We began with a small helical binder whose first two helices lay against a mostly helical patch on the target, a putative quinol monooxygenase from Gammaproteobacteria.

The target: MSDVPYILLVNATVKPEYLTEVLEAAAVTLAHTLREPGCVAFHQTAYAQDPTHLCFFEYFASEAAHAEHMAQPYTQAFMTLLEGKLMSAPDMQRLTLAYAG

The starting binder: SKKEKAEKKAKATGILMKMDSEEDFNFFLSLFKKQGIFSKKEAKKLKKKFKKKMKKMKKEKKKKKQ

Backbone model:
Amino acid sequence: MSDVPYILLVNATVKPEYLTEVLEAAAVTLAHTLREPGCVAFHQTAYAQDPTHLCFFEYFASEAAHAEHMAQPYTQAFMTLLEGKLMSAPDMQRLTLAYAG
Amino acid sequence: SKKEKAEKKAKATGILMKMDSEEDFNFFLSLFKKQGIFSKKEAKKLKKKFKKKMKKMKKEKKKKKQ
Repeated sequence: MSDVPYILLVNATVKPEYLTEVLEAAAVTLAHTLREPGCVAFHQTAYAQDPTHLCFFEYFASEAAHAEHMAQPYTQAFMTLLEGKLMSAPDMQRLTLAYAG
Repeated sequence: SKKEKAEKKAKATGILMKMDSEEDFNFFLSLFKKQGIFSKKEAKKLKKKFKKKMKKMKKEKKKKKQ
């Protein structure tokens, strides 16, 4: 019954010729994602020394909340848009909260 | 390949038709069209189909509210 946070760190390097287009689509998708009841935090970043290397910190209240996000048509459209535009497959790592108690 | 392009077109069509706003639909349709997934004719046809769907959804919402 209690919800376990579902936290992802996603790294994706965008082919330079598509960066502007991808960032525009990411911004539209982010605006919707931040309104999802189950989205606790979602930060789109890029490496300071390599702006084509995007890093998304994605914090959902539960695995179910993440599944709801993945089911949204704007999420699916963004992922479809990315096909063929990345230097390699995205790297996805599951994180847990790390607090001193 | 022809198969990969057809599969991507079918996938993109399904996603676009699930949008719940014309603004989002138009935004992603324009990007998919820029990629060559849809021709000008196909995009125009999809836009008409989506507008019809949005009208139907609004009517159904109104009936349920009453």

The binder's second helix set F27, F28, L31 and F32 against a largely nonpolar surface, flanked by hydrogen bonds from D24 and Q35. Its first helix offered I15 and K18, along with salt bridges from K8 and K11 to the target's E83. All structures and binding changes here came from computer modelling, and none were measured. Each mutant was compared with the baseline, the best design up to that point.

The first mutant was M19I/Q35R. M19, in a loop, had rested on the target's P73, while Q35 had hydrogen-bonded to the backbone of target L81 and touched K85. This design underperformed badly in silico, and no reliable complex emerged. Arginine may have been repelled by the target's K85, though the loop change could also have been responsible.

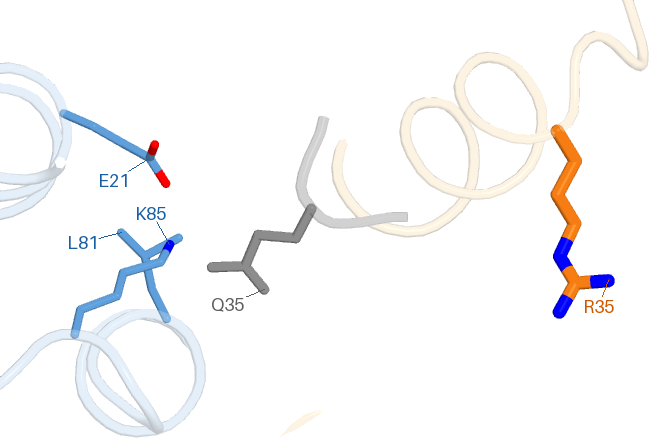
Q35R laid onto the earlier design's pose near target E21, L81 and K85, with the old side chain gray, the new one orange and target residues blue. In every panel, a dashed line is a polar contact in that particular model; a bond that most other predictions lack is treated as absent in the text.

M19E/F28Y changed that loop residue again, together with a phenylalanine that lay against the target's V28, Y74 and A77. Predicted binding was far weaker, with no dependable placement. Both changes brought polar groups to nonpolar contacts, which may have cost them favorable interactions with water.

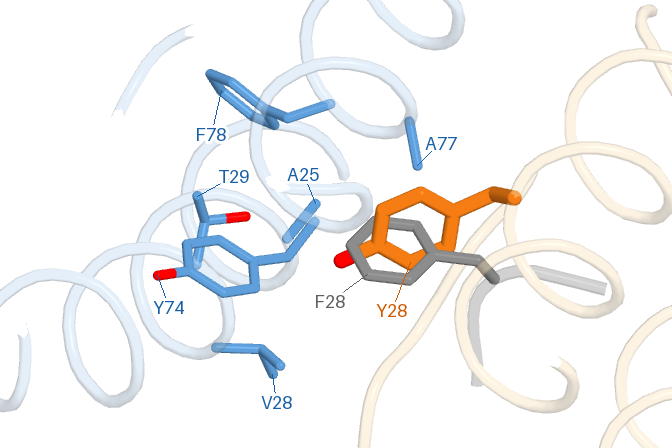
F28Y among target A25, V28, T29, Y74, A77 and F78.

I15L/F28M paired another replacement of that ring with a change to I15, which covered the target's P73, Q76 and A77. It too fell far below the baseline in silico, without a convincing pose. Both side chains remained hydrophobic, so shape probably mattered at one or both sites.

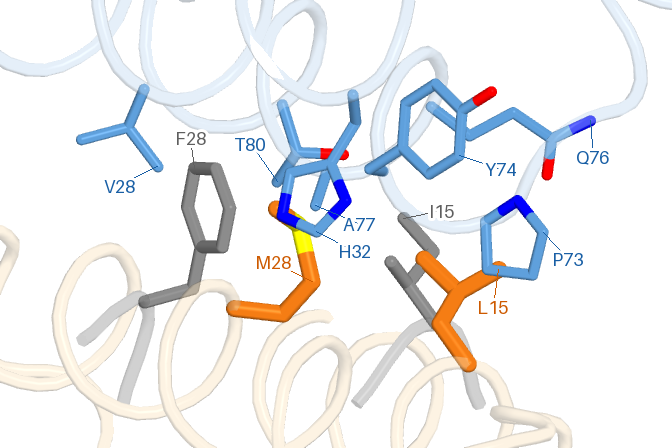
I15L and F28M with nearby target residues, including V28, P73, Y74 and A77.

In K11A/F27L, the original lysine had formed a salt bridge with target E83, and the phenylalanine had leaned on target A25 and V28. The mutant was predicted to bind much more weakly and could not be placed with confidence. It gave up a charge and a broad ring at once, and their costs could not be separated.

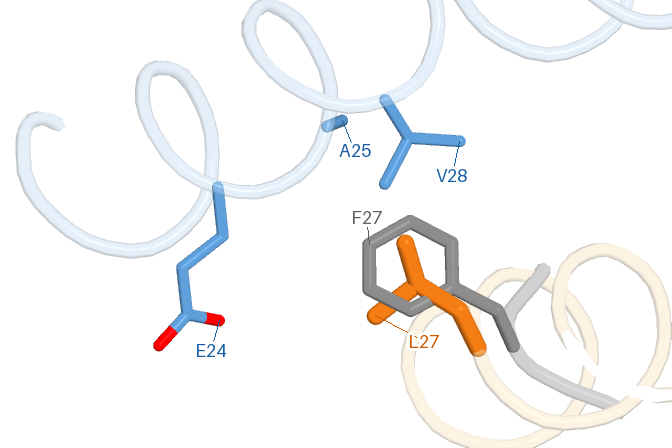
F27L beside target E24, A25 and V28.

F27H/Q35L replaced the same ring, along with the glutamine that reached the target's L81 and K85. It underperformed in silico. H27 kept target V28 but lost A25, and L35 traded the hydrogen bond for packing against target Y18, E21, L81 and K85. The binder's L31 picked up target E24 and A25, while its K8 lost the bridge to E83 and sat near the target's like-charged K85. The extra packing apparently did not repay those losses.

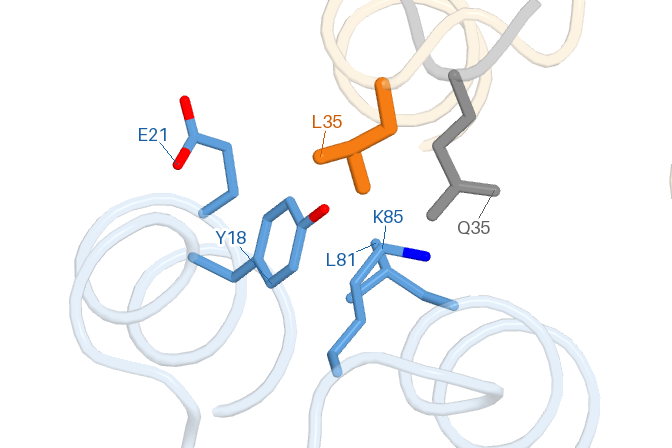
Q35L near target Y18, E21, L81 and K85.

F27Q/F28A changed the neighboring rings that together covered the target's A25, V28, Y74 and A77. Computed binding dropped sharply, and the model found no trustworthy arrangement. A polar amide and a methyl group probably left too little hydrophobic surface to bury.

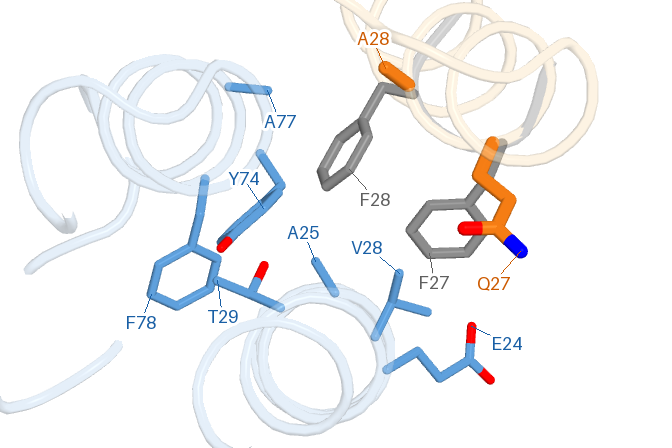
F27Q and F28A laid onto the earlier design's pose, near target residues including A25, V28, Y74 and A77.

F28Y/F32N combined tyrosine at 28 with a change to F32, which had sat on the target's A77, T80 and L81. The pair underperformed by a wide margin in silico, again with an uncertain pose. Small, polar asparagine seemed a poor cover for that patch, although the tyrosine may have contributed.

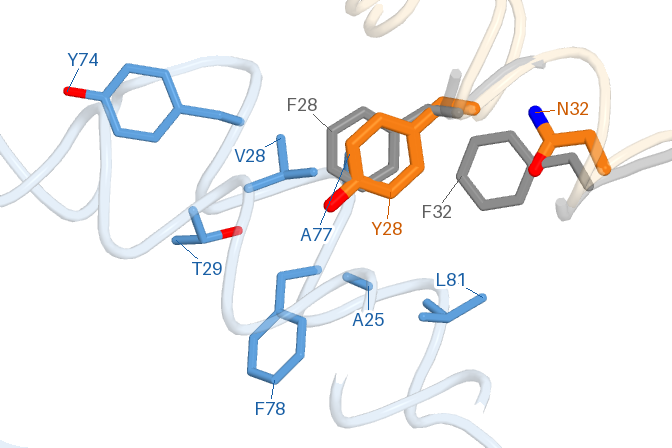
F28Y and F32N facing target residues including V28, Y74, A77 and L81.

Next came F28W/K64N, changing the ring over target V28, Y74 and A77 and a third-helix lysine with no lasting target contact. This mutant was predicted to bind more tightly, and both changes entered the baseline. W28 kept target A77 and reached A25, F78 and L81 in place of V28 and Y74, while the binder's D24 stopped packing against target H32. N64 also made no lasting contact. The larger indole, fitting between the target's helices, was the likelier explanation, but it was never tested alone.

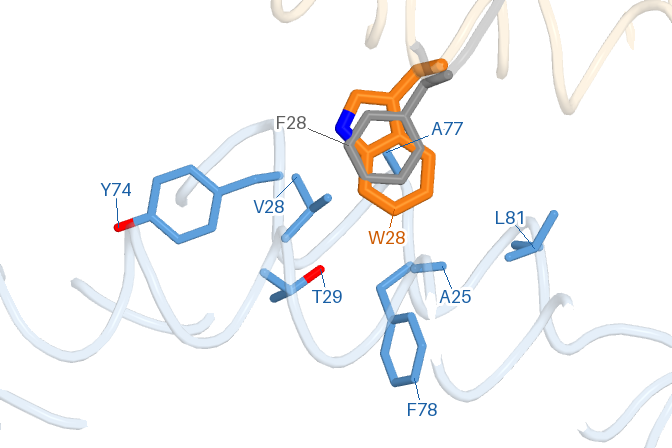
F28W among target A25, V28, T29, Y74, A77, F78 and L81.

On that background, I15V/F32P altered the isoleucine over target P73, Q76 and A77 and the ring then touching A77 and T80. It fared far worse in silico and yielded no credible complex. Valine shortened one hydrophobic contact, while proline, lacking a backbone amide hydrogen, may have disrupted the second helix.

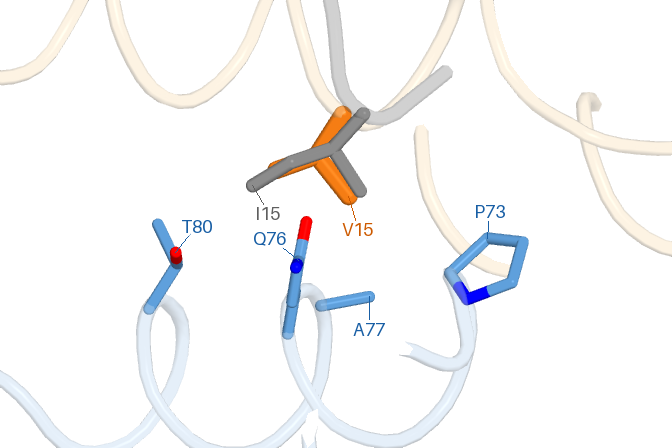
I15V beside target P73, Q76, A77 and T80.

K8H was a single change to a lysine that bridged to the target's E83. The model predicted weaker binding. H8 still reached E83, but through a hydrogen bond. Histidine is mostly uncharged at neutral pH, so the result suggested that positive charge mattered here.

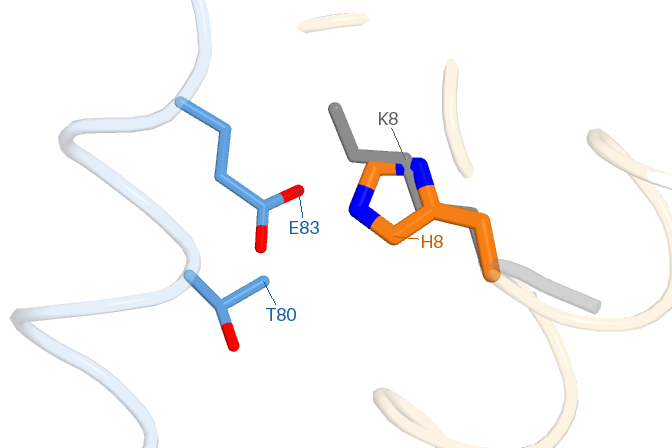
K8H near target T80 and E83.

M19K/L31F changed the methionine on target P73 and a leucine lying against target E21 and L81. It underperformed heavily in silico, leaving the pose unresolved. The bulkier ring may have crowded the interface, or lysine may have suited the loop poorly.

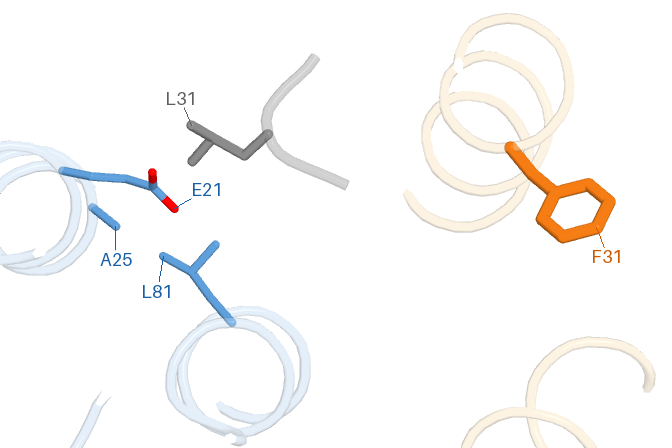
L31F laid onto the earlier design's pose beside target E21, A25 and L81.

K11R/W28Y changed another partner of target E83, along with the tryptophan on target A25, A77, F78 and L81. Binding was predicted to weaken. R11 preserved the salt bridge. Y28 hydrogen-bonded to target T29 and lay against Y74, A77 and L81, losing A25 and F78. The binder's K8 swapped its bridge for contacts with target T80, and its L31 shifted from target E21 to A25. Tyrosine could thus be accommodated, but its hydrogen bond apparently did not offset the lost packing and salt bridge.

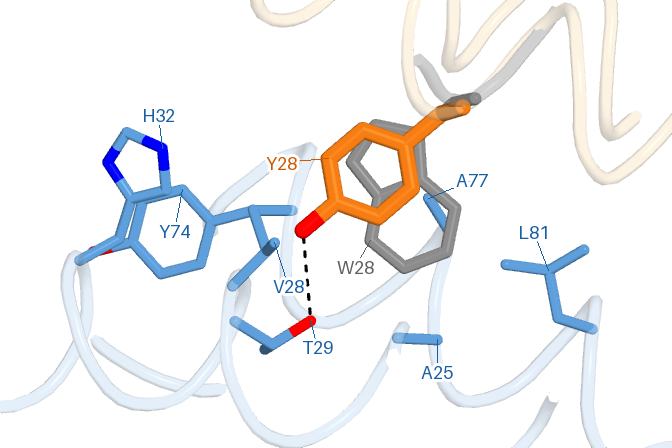
W28Y with target residues including A25, T29, Y74, A77 and L81.

Q35D changed only the glutamine, which in this baseline simply rested against the target's K85. The mutant outperformed the baseline in silico and replaced it. D35 formed a salt bridge with K85, while the binder's K11 gained contact with target T80 and its F32 with target L81. These gains apparently outweighed the nearby negative charge of the target's E21.

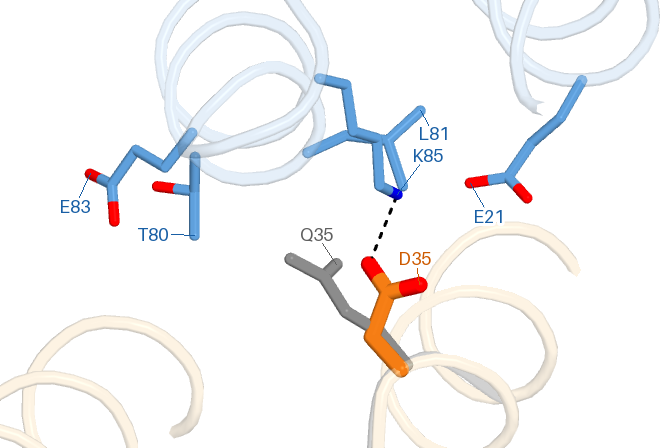
Q35D near target E21, T80, L81, E83 and K85.

K8R revisited the lysine that packed against and bridged to target E83. Predicted binding was essentially unchanged, so lysine stayed. R8 kept the bridge and hydrogen-bonded to the backbone of target T80, but no longer packed on E83. Taken with the histidine result, this suggested that charge mattered more than which side chain supplied it.

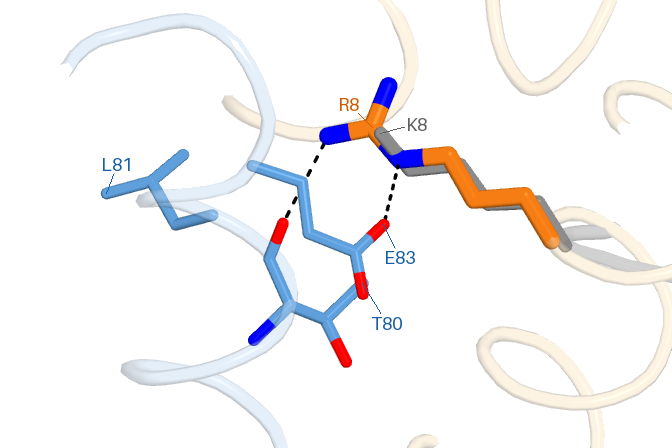
K8R beside target T80, L81 and E83.

W28F/F32T changed the tryptophan spanning target A25, A77, F78 and L81 and the ring on A77, T80 and L81. This combination was predicted to bind far more weakly. F28 returned to target V28, Y74 and A77, and the binder's D24 regained packing on target H32, but T32 found no steady partner. The first helix also loosened, with K8 losing its salt bridge, K11 losing target T80 and I15 losing target P73. Shrinking both aromatic residues probably undermined the seating of the whole binder.

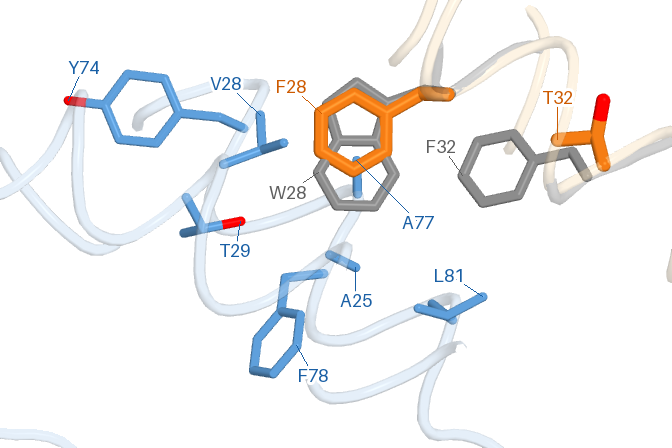
W28F and F32T facing target residues including A25, V28, A77, F78 and L81.

I15F changed just the isoleucine over the target's P73, Q76 and A77. It underperformed severely in silico. F15 retained those contacts and added target T80, which the binder's K11 lost. The ring may have been too bulky, but the contacts did not explain so large a drop.

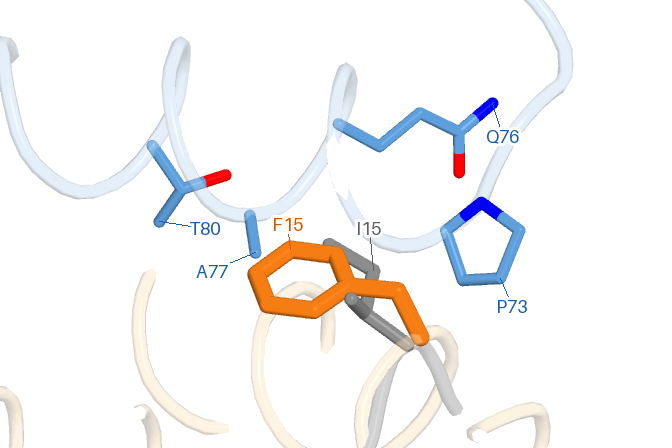
I15F against target P73, Q76, A77 and T80.

The best design overall carried F28W/Q35D/K64N. It had a confidently modelled interface and was predicted to bind far more tightly than the start.

Its sequence: SKKEKAEKKAKATGILMKMDSEEDFNFWLSLFKKDGIFSKKEAKKLKKKFKKKMKKMKKEKKKNKQ

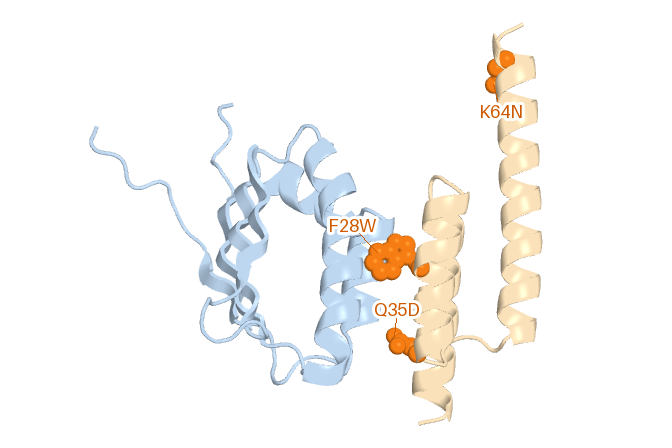
The final complex, with the target pale blue, the binder pale orange and the side chains that differ from the start as orange spheres.

So what did this target want from a binder? The predictions favored a hydrophobic core on the second helix, with tryptophan at 28 reaching the target's A25, A77, F78 and L81, supported by F27, L31 and F32. Alongside it, they favored isoleucine at 15 over target P73, Q76 and A77, with M19 retained in the loop. Around that core they favored complementary charges: lysine or arginine at 8 and a retained lysine at 11 facing target E83, and aspartate at 35 facing target K85.

The predictions argued against phenylalanine at 15, histidine at 8, and smaller or more polar replacements for the core rings, as well as proline in the second helix. The evidence was most direct at 8, 15 and 35, where changes were tested singly, while the other preferences rested on paired changes.